The surface that this antibody Fv covered on its target, a bacterial head decoration protein, was mostly loop. One stretch mixed acidic and nonpolar side chains with a pair of glycines, and neighbouring loops and strand residues completed the site. All structures and binding effects described here came from prediction rather than measurement.

Target sequence: MGYAPDFSKQAEYFPVDLIGGDFPLKTESITLEAKQNLKRGAVLGKKTESGKYVLSAKLAGDDKPIADGSEKPTRILAEDIDATNGDTVTVAYKTGSFYFGGISFGKGHSIESLKVDFDTQPRSIFIEG

Starting Fv: VH: QVQLQESGPGLVKPSETLSLTCTVSGFSISSAWVHWVRQAPGKGLEWLGVIKPGEYEDYNTPFTSRLTISVDTSKNQFSLKLSSVTAADTAVYYCARSVRMALGHWGQGTLVTVSS VL: EIVLTQSPDFQSVTPKEKVTITCRASQSVLKQLHWYQQKPDQSPKLLIKHATTLESGIPSRFSGSGSGTDFTLTINSLEAEDAATYYCQQHLSEVPTFGQGTKLEIK

Computed backbone of the complex, before any changes:
């Protein structure tokens, strides 16, 4: 990938499917906190106090460290969801093998750090690639 | 080239054990997810189970008491044993390899008839 | 168990026509639905994976669509060689299941 005169970068390229391997999939219902609009494959973290999920990030928009629990990635969003106007119940993967090109995440994470973070948990989410 | 081939007796008597072997080549057997699927004559496909050597195995619910799937990596073989067979177990039996959870490579199938 | 119901069970079709086969799941399978083609006396052949992704080597006249509970396999301009039985299969649950099949015959 790259910028070329004849290509629209992200808007015209659709990556391969999110599923990157054969490890069995399990899902669960989760509450996505309001004011988010996320695509299938978003890496989610859970706020410890509220139990609600957000896009997992290590740094906030003002670059302050996030320490409310959601900085720890734990789930993969299974469907596109628009929670702009309120908390929304949706479906997230609890287990499975996922292709790195199909996931997205918040500031401060990288593919490499996510592989480490998921590898230190019970073997249930694997990032392929 | 990826290849899977089923083998075993074509005729099995009722109440006995059906035993089949799937011989594989063209891929790493230790990293493979191999499934067994059967098809009764003129009928649809029925998933039986899956094995990932040393990591995972699972069976379709009606078969949990009768079905064993195993692997011998030194022989490049997966095996299926189905005990206490009846005429309802007459089918073409397939082994198939999944990639990214889809069954992309299939053996040619072997017909097993359960009859006196 | 997730039940997949295909429609129609059988269809007699004319070459060059657009053919649509549907698969309805008893509960959401998200995008975890695959389509297979089986010609007489042959093993099943993977056509479409994950609802929409065409398997390598499959002609572009085949396409898949849908998510959740309602899925469609489309053959955009039918060829005589497409006479076969078509199966959908879900693999969201730990126990994969197949639809009952749709048989296409050429008029």
């Amino acid at each position: 990938m790259g910028y070329a005169p004849d290509f629209s970068k992200q808007a015209e390229y659709f990556p391969v499917d999110l599923i990157g391997g054969d490890f069995p999939l399990k899902t669960e219902s989760i509450t996505l906190e309001a004011k988010q609009n996320l695509k299938r494959g978003a890496v989610l973290g859970k706020k410890t106090e509220s139990g609600k999920y957000v896009l997992s990030a290590k740094l906030a928009g003002d670059d302050k460290p996030i320490a409310d629990g959601s900085e720890k990635p734990t789930r993969i969003l299974a469907e596109d969801i628009d929670a702009t106007n309120g908390d929304t119940v949706t479906v997230a993967y609890k287990t499975g093998s996922f292709y790195f090109g199909g996931i997205s995440f918040g500031k401060g994470h990288s593919i490499e750090s996510l592989k480490v973070d998921f590898d230190t948990q019970p073997r249930s989410i694997f990032i392929e690639g | 080239q990826v290849q899977l081939q089923e083998s075993g007796p074509g005729l099995v008597k009722p109440s006995e054990t059906l035993s089949l072997t799937c011989t594989v080549s063209g891929f790493s057997i230790s990293s493979a997810w191999v499934h067994w699927v059967r098809q009764a004559p003129g009928k649809g496909l029925e998933w039986l189970g899956v094995i990932k050597p040393g990591e995972y195995e699972d069976y379709n619910t009606p078969f949990t008491s009768r079905l064993t799937i195993s692997v011998d990596t030194s022989k490049n073989q997966f095996s299926l044993k189905l005990s206490s067979v009846t005429a309802a177990d007459t089918a073409v039996y397939y082994c198939a390899r999944s990639v990214r959870m889809a069954l992309g490579h299939w053996g040619q199938g072997t017909l097993v008839t359960v009859s006196s | 168990e997730i039940v997949l119901t295909q429609s129609p069970d059988f269809q007699s079709v004319t070459p060059k026509e657009k053919v649509t086969i549907t698969c309805r799941a008893s509960q959401s399978v998200l995008k975890q639905l695959h389509w297979y083609q089986q010609k007489p006396d042959q093993s099943p052949k993977l056509l479409i994976k994950h609802a929409t992704t065409l398997e390598s080597g499959i002609p572009s006249r085949f396409s898949g669509s849908g998510s959740g509970t309602d899925f469609t396999l489309t053959i955009n301009s039918l060829e005589a060689e497409d006479a076969a039985t078509y199966y959908c299969q879900q693999h969201l649950s730990e126990v994969p299941t197949f639809g009952q099949g749709t048989k296409l015959e050429i008029k």

Residues were numbered sequentially along each chain, not by an antibody scheme. Each variant was built on, and compared with, the best design so far, called the parent sequence.

The first variant carried light-chain K31R, at a CDR-L1 lysine that lay against target Arg40. Predicted binding was essentially unchanged, and the substitution was not kept. Arginine made the same contact and likewise put one positive charge beside another.

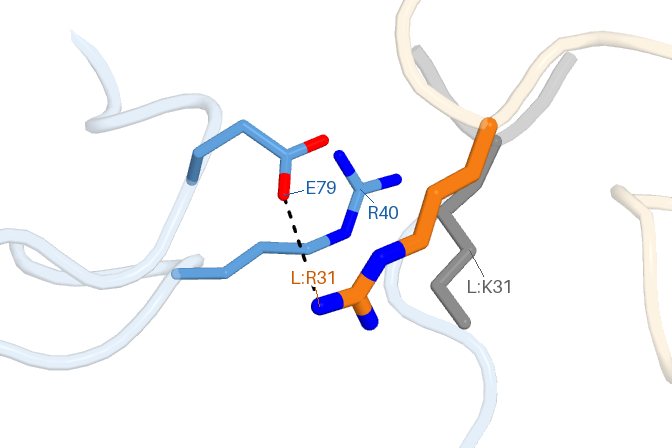
Light-chain K31R is shown near target Arg40 and Glu79, with the old side chain gray, the new one orange and target residues blue. Here and below, any dashes link polar atoms that lie close in one sampled model; some don't hold up in repeat predictions, and the text doesn't count them.

Heavy-chain M101Y replaced a CDR-H3 methionine that touched target Ile19, Asp22 and Leu25 and hydrogen-bonded through its backbone to Asp22. With tyrosine in place, the Fv was predicted to fall far short of the parent sequence. No reliable binding mode emerged, perhaps because the rigid ring was too bulky for the site.

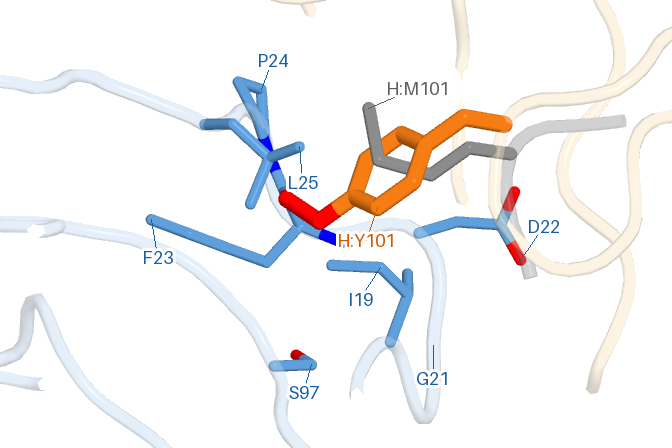
Heavy-chain M101Y is shown with target Ile19, Asp22 and Leu25.

Heavy-chain W33F/D58N altered Trp33, which rested on target Asp22, Phe23 and Pro24, and Asp58, which had no lasting target contact. Computed binding deteriorated sharply, and the complex could not be modelled with confidence. Loss of the broad indole surface was a plausible cause, although the two substitutions were not separated.

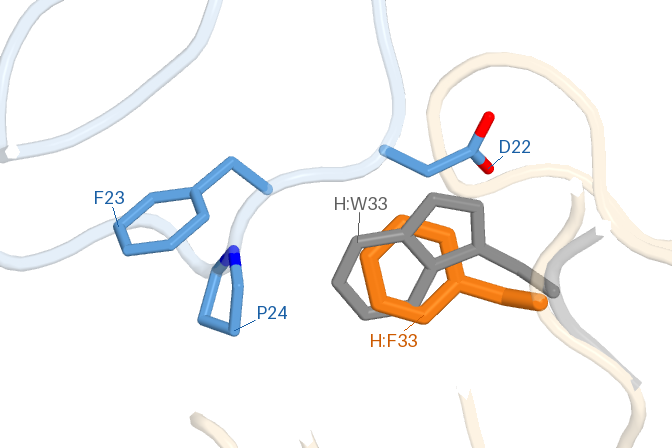
Heavy-chain W33F is overlaid on the parent pose beside target Asp22, Phe23 and Pro24.

Heavy-chain W33L changed only that CDR-H1 tryptophan. Carrying leucine, the Fv was severely impaired in predicted binding, again with no dependable pose. A small branched side chain probably could not span the three target residues as the indole had.

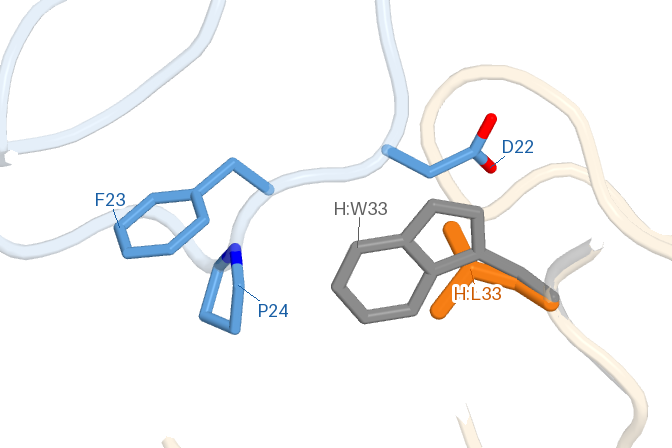
Heavy-chain W33L is superimposed on the parent pose with target Asp22, Phe23 and Pro24.

Heavy-chain M101L returned to the methionine lying against target Ile19, Asp22 and Leu25. This variant was predicted to outbind the parent sequence and replaced it. Leucine kept those contacts and the backbone hydrogen bond. Elsewhere, the backbone of heavy-chain Val99 gained a bond to target Asp22, and light-chain Lys31 left target Arg40. Being less flexible than methionine, leucine may have filled the same nonpolar space at a lower entropic cost.

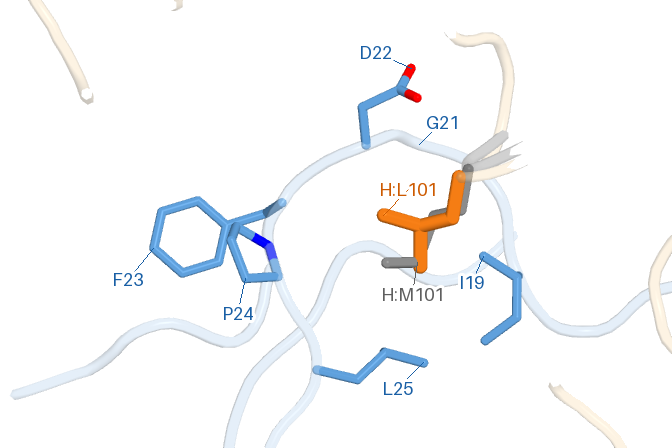
Heavy-chain M101L is shown among target Ile19, Asp22 and Leu25.

Light-chain Q32I replaced a glutamine that touched target Ile19 and Leu25 and, in this parent, hydrogen-bonded to target Arg40. Modelled binding improved, and the substitution was carried forward. Isoleucine retained both nonpolar contacts, though the bond to Arg40 disappeared, as did that from heavy-chain Val99. Matching hydrocarbon with hydrocarbon apparently outweighed these losses.

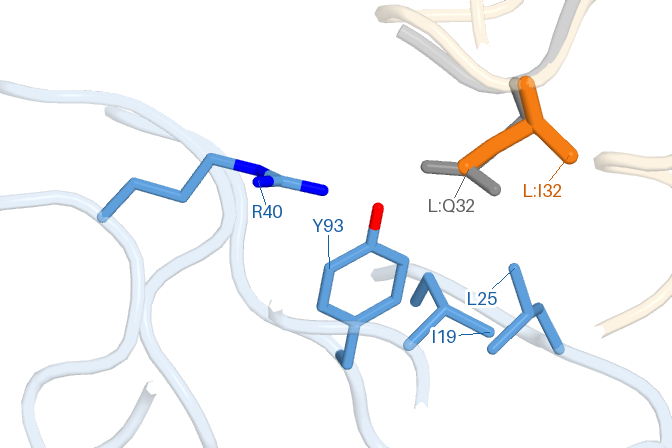
Light-chain Q32I is shown with target Ile19, Leu25, Arg40 and Tyr93.

Light-chain L92R/E94N changed two CDR-L3 residues, a leucine against target Leu25 and a glutamate in a salt bridge with target Lys26. The Fv was greatly weakened in predicted binding. Its pose shifted, with the arginine hydrogen-bonding to target Thr27 and the asparagine only grazing target Pro24, Leu25 and Lys26. The new bond seemingly could not repay the lost packing and ion pair, but neither substitution could be blamed individually.

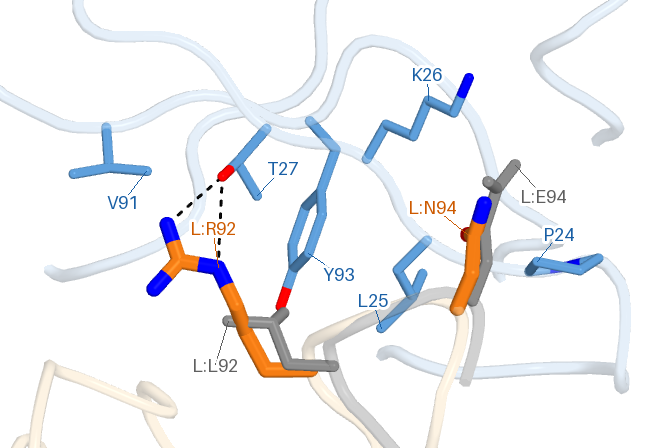
Light-chain L92R/E94N is shown with target Pro24, Leu25, Lys26 and Thr27.

Heavy-chain L101Y put tyrosine where leucine met target Ile19, Asp22 and Leu25. The variant was expected to underperform the parent sequence by a wide margin. As with the earlier tyrosine, no trustworthy pose was obtained, consistent with limited room at this position.

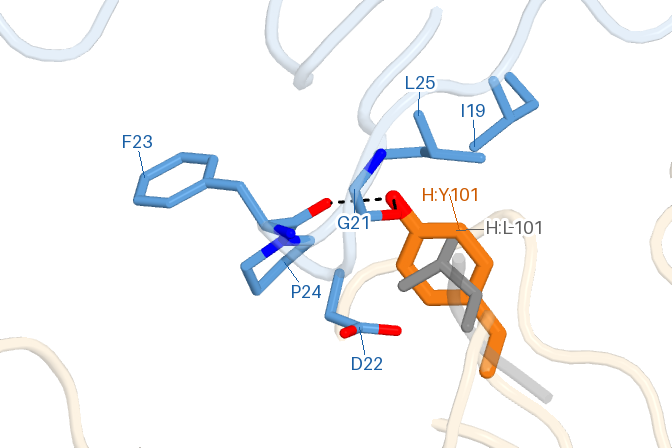
Heavy-chain L101Y is shown beside target Ile19, Asp22 and Leu25.

Heavy-chain E55G/L101M removed a CDR-H2 glutamate that only brushed target Phe23 and restored methionine against target Ile19, Asp22 and Leu25. Predicted binding fell steeply, and the pose became uncertain. Methionine had already ranked below leucine but had supported a defined complex, so the glycine may have added to the loss by loosening its loop.

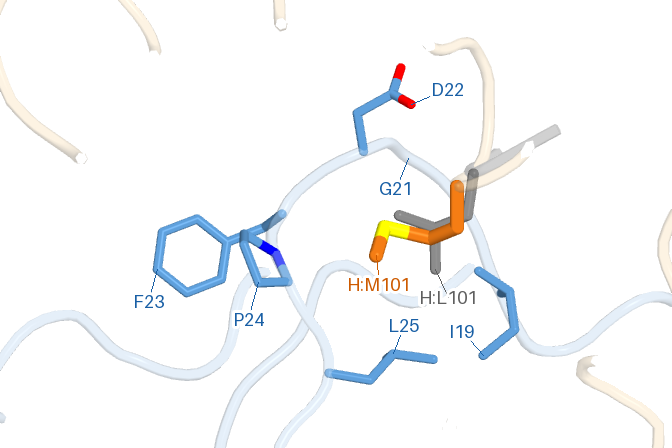
Heavy-chain L101M is shown near target Ile19, Asp22 and Leu25.

Heavy-chain R100L replaced an arginine that formed a salt bridge with target Asp17, bonded to the backbone of target Ile19 and touched target Gly20. Computed binding was about the same, and the parent sequence stood. Leucine lay against target Gly20 and Gly21 and preserved a hydrogen bond from its own backbone to target Asp22, while light-chain Leu92 reached target Thr27. The new packing may have offset the lost polar bonds, whose net value is often small after desolvation.

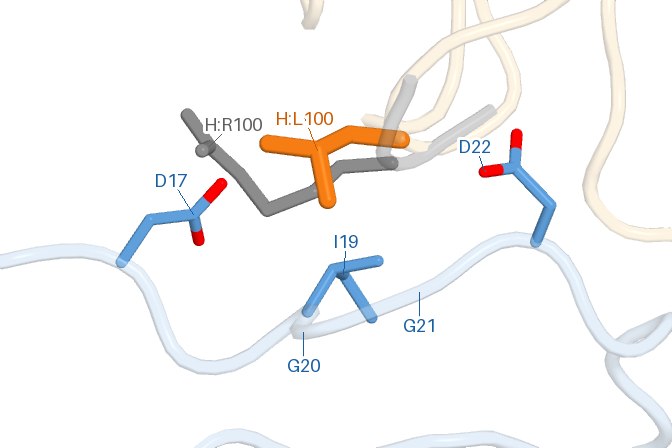
Heavy-chain R100L is shown with target Asp17, Gly20, Gly21 and Asp22.

Heavy-chain L101N placed a polar residue of similar size where leucine contacted target Ile19, Asp22 and Leu25. The Fv was predicted to bind less well than the parent sequence. Asparagine made backbone hydrogen bonds to target Gly21 and Asp22 but lost the side-chain packing. Contacts gained by heavy-chain Arg100 and light-chain Lys31 did not compensate, suggesting that the site needed nonpolar character as well as a suitable size.

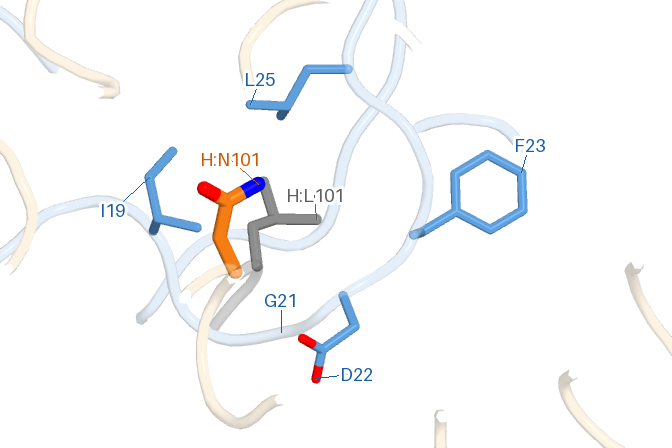
Heavy-chain L101N is shown with target Ile19, Gly21, Asp22 and Leu25.

The variant V99W/E94K changed heavy-chain Val99, in marginal contact with target Asp22, and light-chain Glu94, the partner of target Lys26. Predicted binding held steady, and neither substitution was retained. The tryptophan scarcely reached Asp22, and the lysine found no stable partner. Unless opposing effects cancelled, the salt bridge was dispensable.

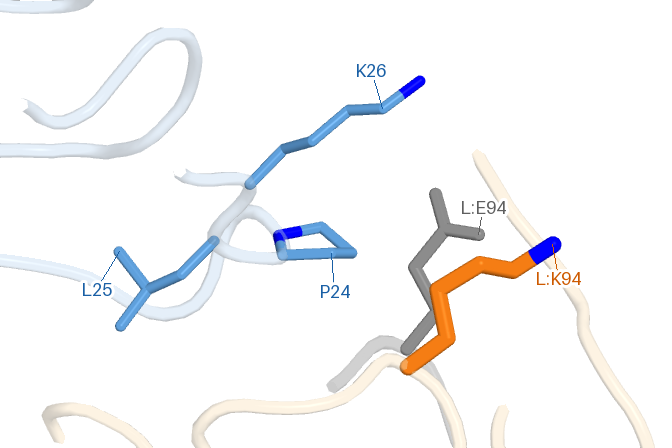
Light-chain E94K is shown near target Pro24, Leu25 and Lys26.

The variant S98P/K31R changed heavy-chain Ser98, which hydrogen-bonded to target Asp22, and light-chain Lys31, by then without a persistent contact. Carrying both, the Fv was improved in predicted binding and became the parent sequence. Proline rested against Asp22, arginine lay against target Arg40 despite their like charges, and light-chain Leu92 lost contact with target Leu25. Since K31R alone had been neutral in an earlier background, proline was the likelier contributor, possibly by stiffening CDR-H3, but it was not tested alone.

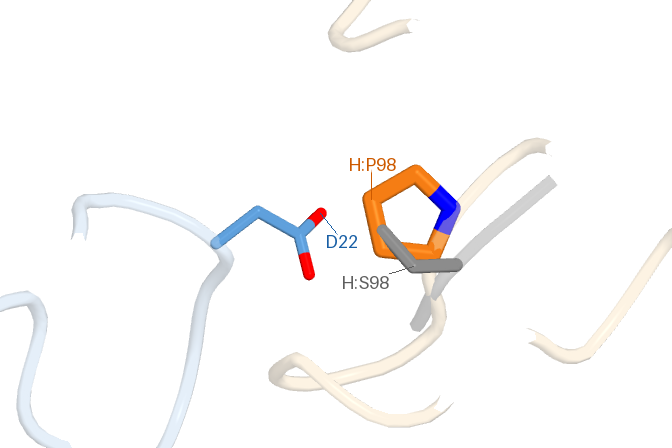
Heavy-chain S98P is shown beside target Asp22.

Heavy-chain W33R exchanged the indole covering target Asp22, Phe23 and Pro24 for a flexible cation. With arginine in place, the Fv trailed the parent sequence in modelled binding. The new side chain touched Asp22 and bonded to its backbone but abandoned the other two residues. Packing of heavy-chain Tyr56 against target Phe23 and of light-chain Glu94 against target Lys26 also lapsed. A hydrogen bond appeared to be a poor replacement for a broad aromatic face.

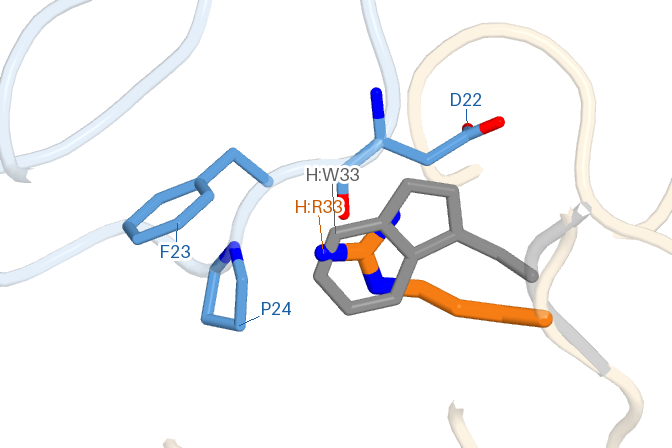
Heavy-chain W33R is shown with target Asp22, Phe23 and Pro24.

Heavy-chain R100K kept the charge of the arginine that engaged target Asp17, Ile19 and Gly20. Computed binding stayed about level, and arginine was retained. Lysine lost the salt bridge and the hydrogen bond to Ile19, yet lay along Ile19 and Gly20 and kept the backbone bond to target Asp22. As with leucine, packing and the main chain seemed to suffice.

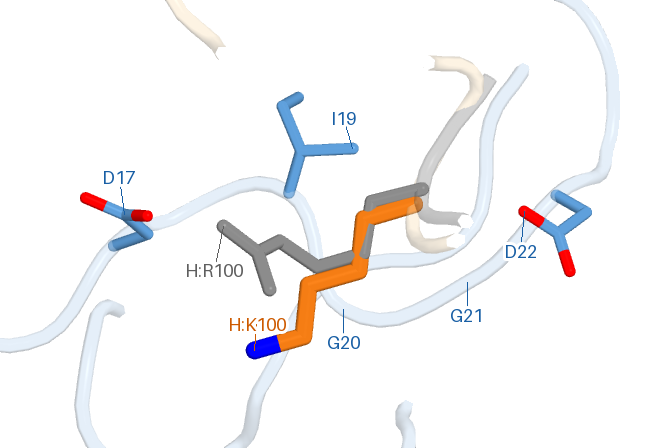
Heavy-chain R100K is shown near target Asp17, Ile19, Gly20 and Asp22.

The variant R100Q/L30H altered the same heavy-chain arginine together with light-chain Leu30, which rested on target Glu79 and Tyr93. The Fv was impaired in predicted binding, and the pair was discarded. Glutamine kept the arginine's contacts except the salt bridge, histidine added hydrogen bonds to Glu79 and Tyr93, and light-chain Arg31 parted from target Arg40. The earlier tolerance of heavy-chain position 100 cast suspicion on the histidine, but the contacts did not settle the cause.

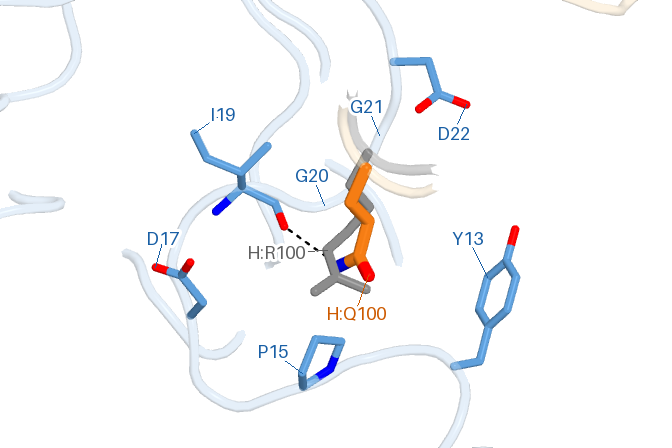
Heavy-chain R100Q is shown with target Asp17, Ile19, Gly20 and Asp22.

The best design overall combined heavy-chain S98P/M101L with light-chain K31R/Q32I. It was predicted to bind far better than the starting Fv, through a confidently modelled interface.

Final Fv: VH: QVQLQESGPGLVKPSETLSLTCTVSGFSISSAWVHWVRQAPGKGLEWLGVIKPGEYEDYNTPFTSRLTISVDTSKNQFSLKLSSVTAADTAVYYCARPVRLALGHWGQGTLVTVSS VL: EIVLTQSPDFQSVTPKEKVTITCRASQSVLRILHWYQQKPDQSPKLLIKHATTLESGIPSRFSGSGSGTDFTLTINSLEAEDAATYYCQQHLSEVPTFGQGTKLEIK

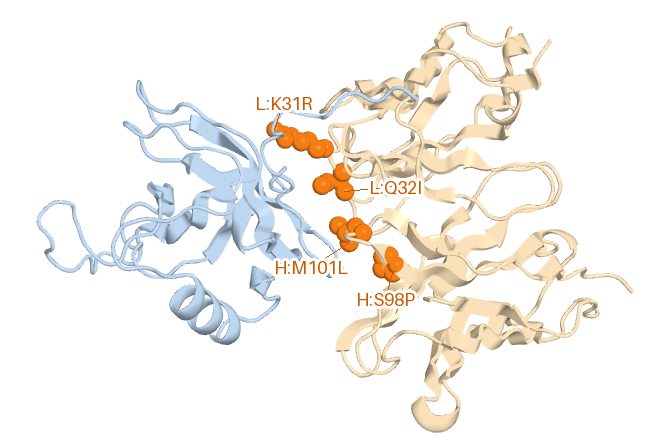
The final complex is shown with the target pale blue, the Fv pale orange and the side chains that differ from the start as orange spheres.

Taken together, the predictions favoured close nonpolar packing around the target loop from Ile19 to Leu25. They called for tryptophan at heavy-chain 33 over target Phe23 and Pro24, and for leucine at heavy-chain 101 and isoleucine at light-chain 32 against target Ile19 and Leu25. The backbone at heavy-chain 100 and 101 held target Asp22. Proline at heavy-chain 98 and leucine at light-chain 30 and 92 were also preferred, though only on the evidence of paired substitutions. The salt bridges to target Asp17 and Lys26 appeared replaceable. The predictions disfavoured a bulky aromatic or polar residue at heavy-chain 101, every tested replacement of heavy-chain Trp33, and hydrogen bonds gained at the expense of nonpolar contact.